# Shaping a minibinder for an HPt domain

The target, an HPt domain-containing protein from Pseudomonadota, poses a mixed chemical problem. Its helices display hydrophobic side chains beside a cluster of acidic ones and a stretch of very small residues. A binder must cover this uneven surface while compensating any polar groups it takes out of water.

All structures and outcomes here come from computational prediction, so real binding may differ.

Target sequence: MNKTIDQVIDIKYLKSIIDDDKEFEKELFLIFFENAQKNIEKLNEAIISQDKNSWYMAAHAFKGASASIGAFELAKILEIAQKSLDANEESKIRIIENIKQELASVKYFIDHGI

Starting binder sequence: DEEEEDEEYFFFLLKPIFRPLRKLVRRFRALEEAGDDEEADEIYEDIRSAILIVFSIFNDDDPSSPANLQELRELLEELRRRLR

Computed backbone of the complex, before any changes:
Amino acid sequence: MNKTIDQVIDIKYLKSIIDDDKEFEKELFLIFFENAQKNIEKLNEAIISQDKNSWYMAAHAFKGASASIGAFELAKILEIAQKSLDANEESKIRIIENIKQELASVKYFIDHGI
Amino acid sequence: DEEEEDEEYFFFLLKPIFRPLRKLVRRFRALEEAGDDEEADEIYEDIRSAILIVFSIFNDDDPSSPANLQELRELLEELRRRLR
Repeated sequence: MNKTIDQVIDIKYLKSIIDDDKEFEKELFLIFFENAQKNIEKLNEAIISQDKNSWYMAAHAFKGASASIGAFELAKILEIAQKSLDANEESKIRIIENIKQELASVKYFIDHGI
Repeated sequence: DEEEEDEEYFFFLLKPIFRPLRKLVRRFRALEEAGDDEEADEIYEDIRSAILIVFSIFNDDDPSSPANLQELRELLEELRRRLR
């Protein structure tokens, strides 16, 4: 996968909110990743319980968080997830795998100091 | 006519919110270093709550709605009070 940071995060937008403040960047992304993990857990639980509303709400919340930090590709994947509330279990599992893959790309670029 | 002005006003309110948040993070770090754990935890919870509010506003299909603009204004005022 030959993703560049510009395909994962809107750097211009992100710098407009964090500037060069590394301490704020650290805390912002700690809160983002904590929120991301909680929403992934809710998505998995929604599959098990067959709860379409819980699926929709978790995808919707995660989409907003992703957009707020400039992770617009992740937000796009989550919009697809949100609209897929009627999808079968196999499709929802595949959607979660795509979400996790894109989230890992976000974490990689943040961890390596871009 | 008001839709264009609301969108511009949303970003006008959004960006200034991050300045007091950055100051609160610095205060949190100073309290942690000083060993004032109870006060540091309180400030951290304020920071986390504010960031989660920002997340929820982006969650809305229309972030520049009057309700969201009011929530941004209230958040900015609250953050300013916390810094005093």

The 84-residue binder meets the target with two helices. Each mutant is compared with its parent, the best design so far.

## 1. Leu21Lys

Leu21Lys is predicted to be severely damaging. In the parent, Leu21 on the first helix rests against target Phe24, whereas the mutant cannot be placed reliably on the target. Burying a charge beside that ring is probably too costly. Leucine stays.

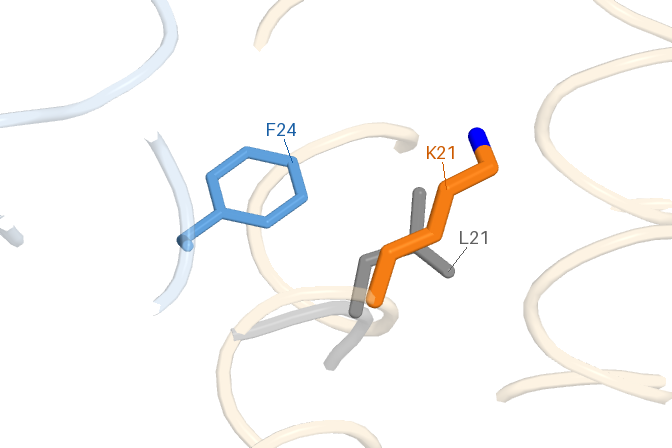
Leu21Lys beside target Phe24, with the old side chain gray, the new one orange and the target's residues blue. Each close-up shows one of several predicted models, with close polar atoms joined by dashes; the text counts only contacts that most of the models share.

## 2. Tyr44Phe + Ile51Met

Tyr44Phe + Ile51Met, both on the second helix, scores about level with the parent. Tyr44 only grazes target Glu27 and Ile31, while Phe44 settles against Ile31. Methionine preserves isoleucine's contacts with target Leu28 and Ile31, but binder Phe55 loses target Phe32. Small effects may cancel, and neither change is kept.

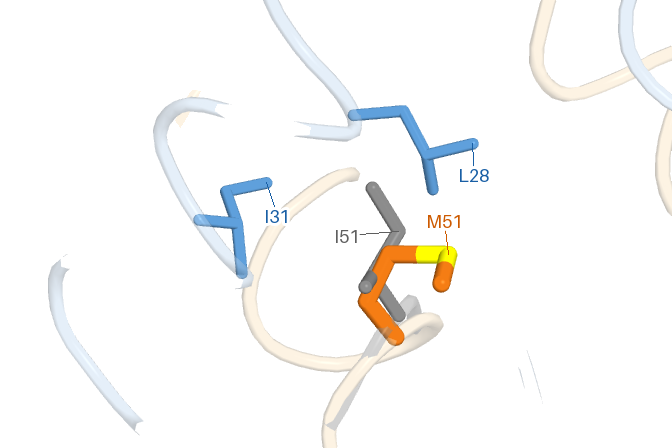
Ile51Met with target Leu28 and Ile31.

## 3. Arg29Tyr

Arg29Tyr is expected to enhance affinity and is carried forward. On the first helix, arginine forms salt bridges with target Glu23 and Glu27 but lies near the positive target Lys26. Tyrosine lies against both glutamates and hydrogen-bonds to Glu27, plausibly keeping a polar link without the repulsion. Binder Tyr44 also gains a hydrogen bond to Glu27, and binder Arg22 pairs with target Asp19.

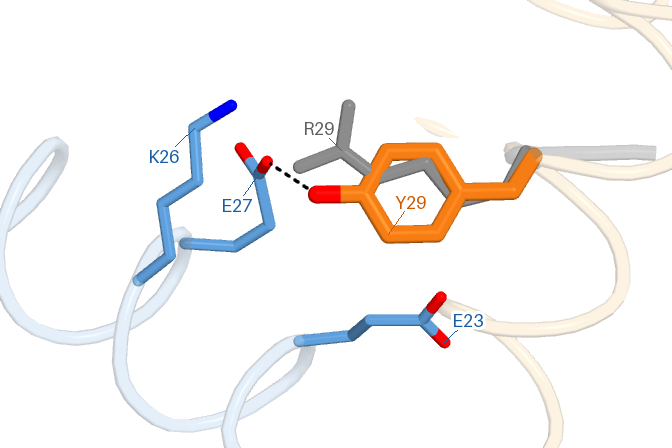
Arg29Tyr among target Glu23, Lys26 and Glu27.

## 4. Phe55Leu

Predicted affinity is lower with Phe55Leu, so the parent stands. From the second helix, phenylalanine spans target Phe32, Asn35, Ala65 and Ser68. Leucine reaches only Phe32 and Ala65, and a new contact between binder Leu52 and target Ile31 apparently cannot replace the lost coverage.

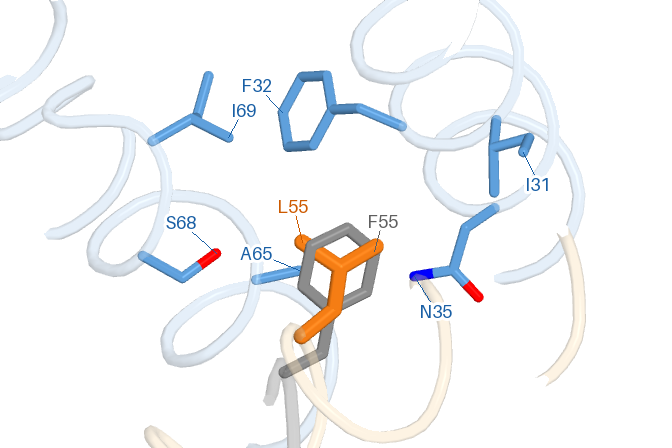
Phe55Leu with target Phe32, Asn35, Ala65 and Ser68.

## 5. Leu21Asn + Tyr44Trp

Leu21Asn + Tyr44Trp scores far below the parent and is discarded. The original residues contact target Phe24 (from Leu21) and target Glu27 and Ile31 (from Tyr44), but no dependable complex emerges for the mutant. Polarity at position 21 is a suspect, given the lysine result, although tryptophan's bulk could also contribute.

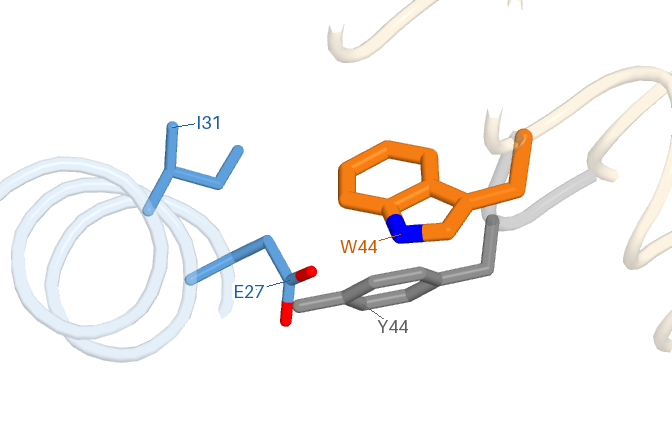
Tyr44Trp near target Glu27 and Ile31.

## 6. Phe55Glu

The Phe55Glu mutant is expected to be a much weaker binder and is dropped. Glutamate touches target Gly64 and Ala65, giving up the ring's contacts with Phe32, Asn35 and Ser68. A carboxylate here probably sheds water without finding a positive partner, adding to the cost of lost packing.

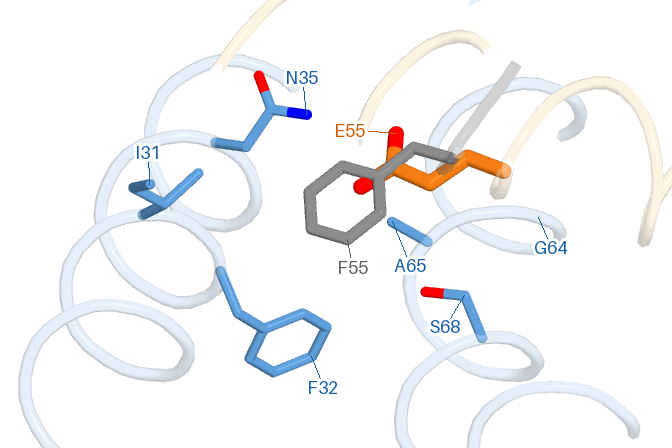
Phe55Glu with target Phe32, Asn35, Gly64, Ala65 and Ser68.

## 7. Tyr29Gln

Tyr29Gln is expected to reduce affinity, and tyrosine remains. Glutamine hydrogen-bonds to target Glu23 but lets go of target Glu27, as does binder Tyr44. Being neutral and polar thus seems insufficient: the ring may be what positions a hydrogen-bond donor at Glu27.

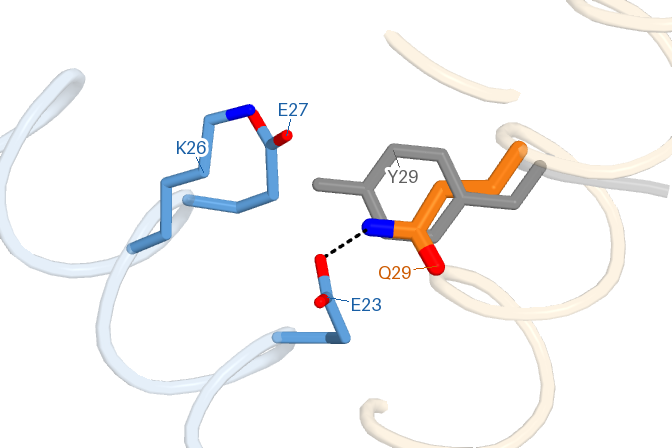
Tyr29Gln beside target Glu23, Lys26 and Glu27.

## 8. Asn59Gln

Asn59Gln is predicted to be advantageous, and this mutant becomes the parent. The second-helix residue keeps its backbone hydrogen bond and packing with target His60, while trading a hydrogen bond to the target Gly64 backbone for contact with target Ala61. The extra methylene may improve the fit. Elsewhere, binder Arg22 exchanges its salt bridge with target Asp19 for a hydrogen bond to the target Ile17 backbone.

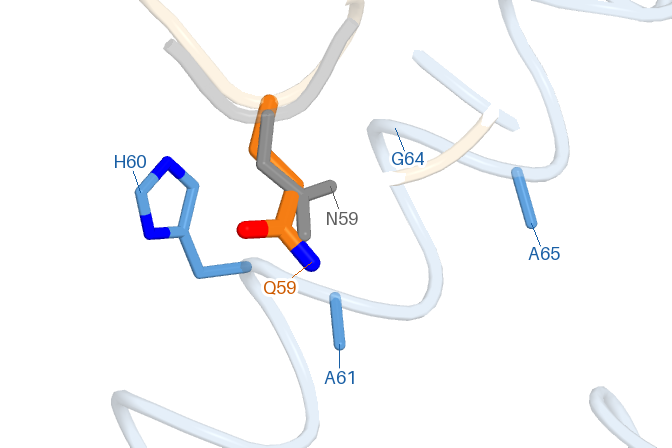
Asn59Gln with target His60, Ala61, Gly64 and Ala65.

## 9. Phe58Gly

Phe58Gly scores below the parent and is set aside. The ring, on the second helix, covers target Gly64, Ala67 and Ser68, whereas glycine scarcely reaches Gly64. These small residues probably offer a flat bed for an aromatic face. Glycine also tends to destabilize helices.

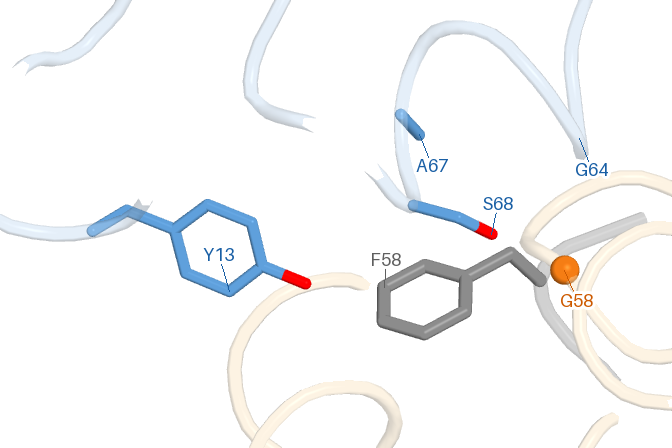
Phe58Gly with target Tyr13, Gly64, Ala67 and Ser68.

## 10. Phe58Leu

With Phe58Leu, predicted affinity is far lower, so phenylalanine stays. Leucine retains target Gly64 and Ser68 but loses Ala67. Both substitutions at this position suggest a preference for a flat ring, though the contacts do not explain why leucine fares worse than glycine.

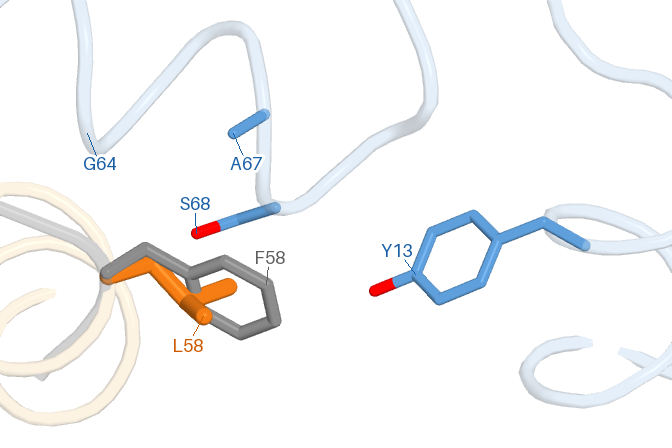
Phe58Leu near target Gly64, Ala67 and Ser68.

## 11. Phe55Leu

Repeated in the parent carrying Gln59, Phe55Leu is predicted to be strongly damaging and is again rejected. Leucine now touches target Phe32, Asn35 and Ala65 and adds a backbone-to-backbone hydrogen bond with Ala65, yet still misses Ser68. The ring's reach may matter, but the larger penalty is not evident from the contacts.

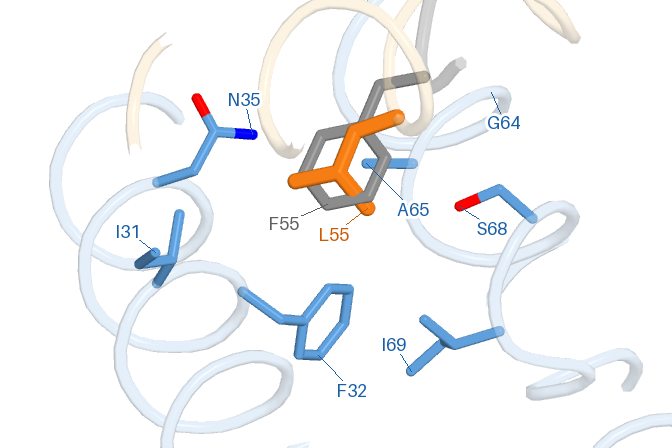
Phe55Leu among target Phe32, Asn35, Gly64, Ala65 and Ser68.

## 12. Phe18Tyr + Arg22Lys

Phe18Tyr + Arg22Lys is expected to give a stronger binder, and both first-helix changes pass into the parent. Tyrosine preserves the ring contacts with target Ile17 and Phe24. Lysine, like arginine, hydrogen-bonds to the target Ile17 backbone and lies against Asp21 and Phe24, and it also reaches target Ile18. The fit may be closer, but neither change can be credited alone.

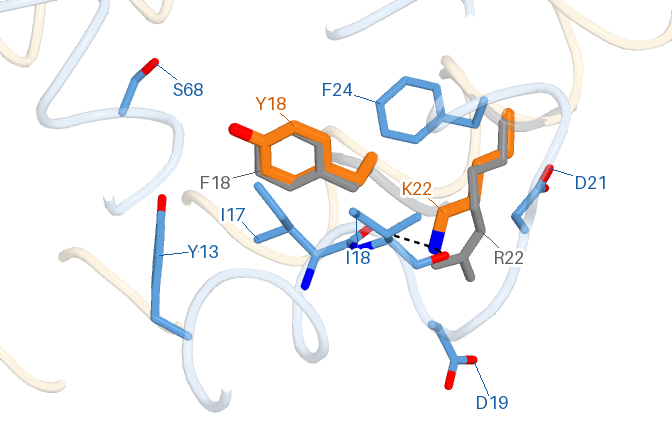
Phe18Tyr + Arg22Lys with target Ile17, Ile18, Asp21 and Phe24.

## 13. Asp1Ser + Arg48Lys

Predicted affinity is essentially unchanged by Asp1Ser + Arg48Lys, which is not adopted. Binder position 1, in a loop, makes no lasting target contact with either residue. On the second helix, lysine reproduces arginine's packing against target Ile31 and salt bridge to target Glu34, although it sits near the positive target Lys38.

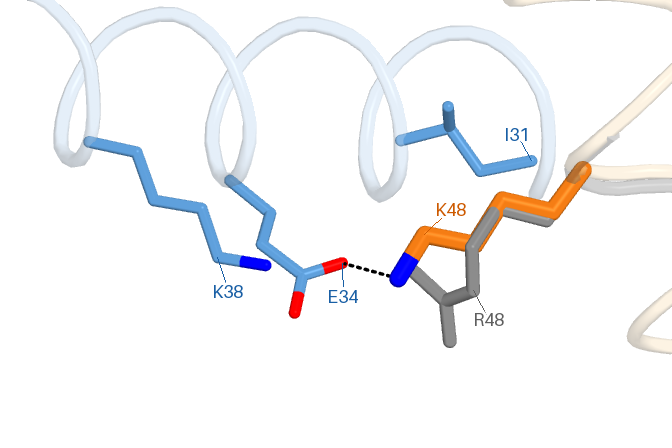
Arg48Lys beside target Ile31, Glu34 and Lys38.

## 14. Leu21Ala

Leu21Ala is expected to reduce affinity and is not kept. Alanine still touches target Phe24, but its lone methyl group presumably buries less of the ring than leucine does. A contact can persist while contributing less.

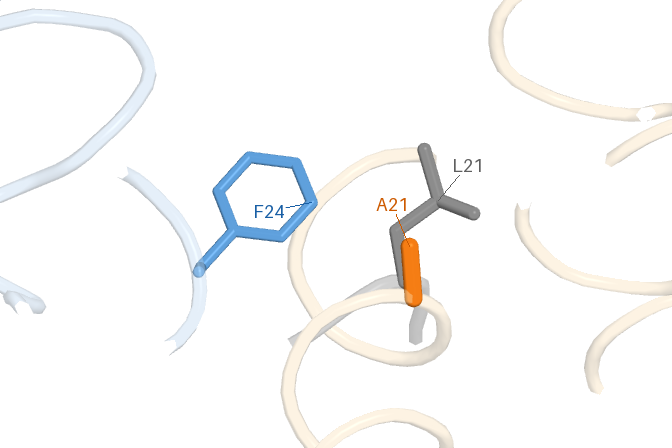
Leu21Ala next to target Phe24.

## 15. Leu21Trp

The Leu21Trp mutant scores far below the parent, leaving leucine in place. Tryptophan also meets target Phe24, but binder Lys22 loses target Ile17 and Ile18, and binder Tyr44 loses its hydrogen bond to target Glu27. The large indole may push neighboring contacts apart.

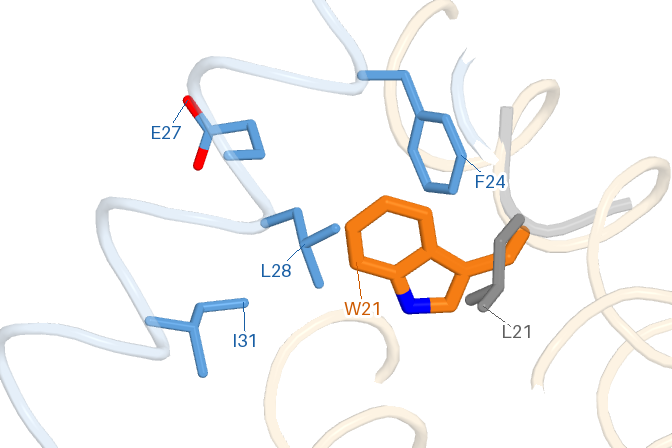
Leu21Trp with target Phe24, Glu27, Leu28 and Ile31.

## 16. Tyr29Arg + Ile51Val

Tyr29Arg + Ile51Val is predicted to be damaging and is discarded. Arginine replaces tyrosine's packing and hydrogen bond with a salt bridge to target Glu27, again approaching target Lys26. Valine keeps isoleucine's contacts with target Leu28 and Ile31, while binder Tyr44 loses Glu27 and Ile31. Mutant 3 points to arginine as a cause, but valine's share is unknown.

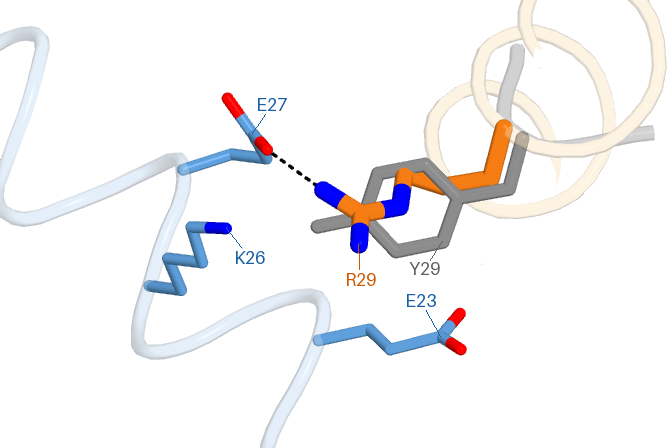
Tyr29Arg among target Glu23, Lys26 and Glu27.

## 17. Tyr44Phe

On its own, Tyr44Phe is predicted to be tolerated, with no clear gain or loss, so the parent is retained. Phenylalanine still lies against target Glu27 and Ile31 but cannot hydrogen-bond to Glu27. The hydroxyl therefore appears to add little.

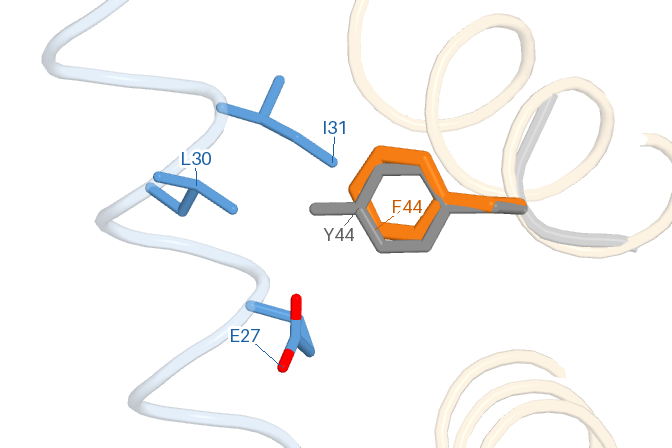
Tyr44Phe with target Glu27, Leu30 and Ile31.

## What this target asks of a binder

The best design is mutant 12, which carries Phe18Tyr + Arg22Lys + Arg29Tyr + Asn59Gln. It scores far above the starting binder, and its interface is predicted with confidence.

Final binder sequence: DEEEEDEEYFFFLLKPIYRPLKKLVRRFYALEEAGDDEEADEIYEDIRSAILIVFSIFQDDDPSSPANLQELRELLEELRRRLR

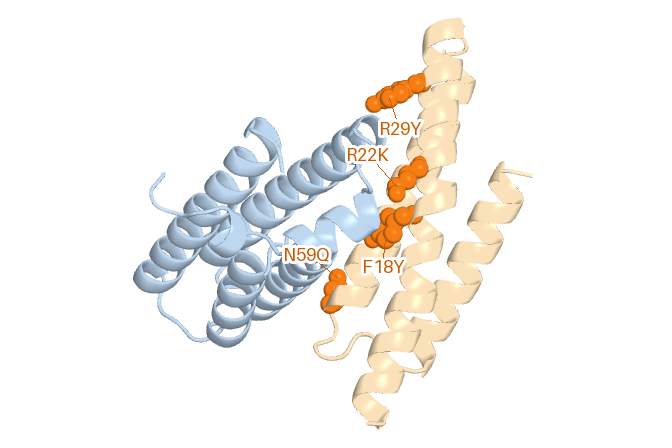
The final complex, with the target pale blue, the binder pale orange and the side chains that differ from the start as orange spheres.

The predictions favor a hydrophobic center with closely matched shapes. Binder position 21 suits a medium-sized aliphatic residue against target Phe24. Positions 55 and 58 suit phenylalanine, covering target Phe32 and the small residues from Gly64 to Ser68. Binder Tyr18, Val25 and Ile51 extend this packing, although their separate contributions are untested.

Around that center, the predictions favor side chains that combine packing with polar contacts: binder Tyr29 at target Glu27, Gln59 at target His60 and Ala61, and Lys22, introduced together with Tyr18, at target Ile17 and Ile18. Position 44 accepts tyrosine or phenylalanine, and position 48 appears to accept arginine or lysine.

They disfavor lysine, alanine or tryptophan at binder position 21, a negative charge at 55, and loss of the ring at 29, 55 or 58. Even beside the target's acidic cluster, a positive charge is not automatically preferred: at position 29, near target Lys26, tyrosine scores above arginine.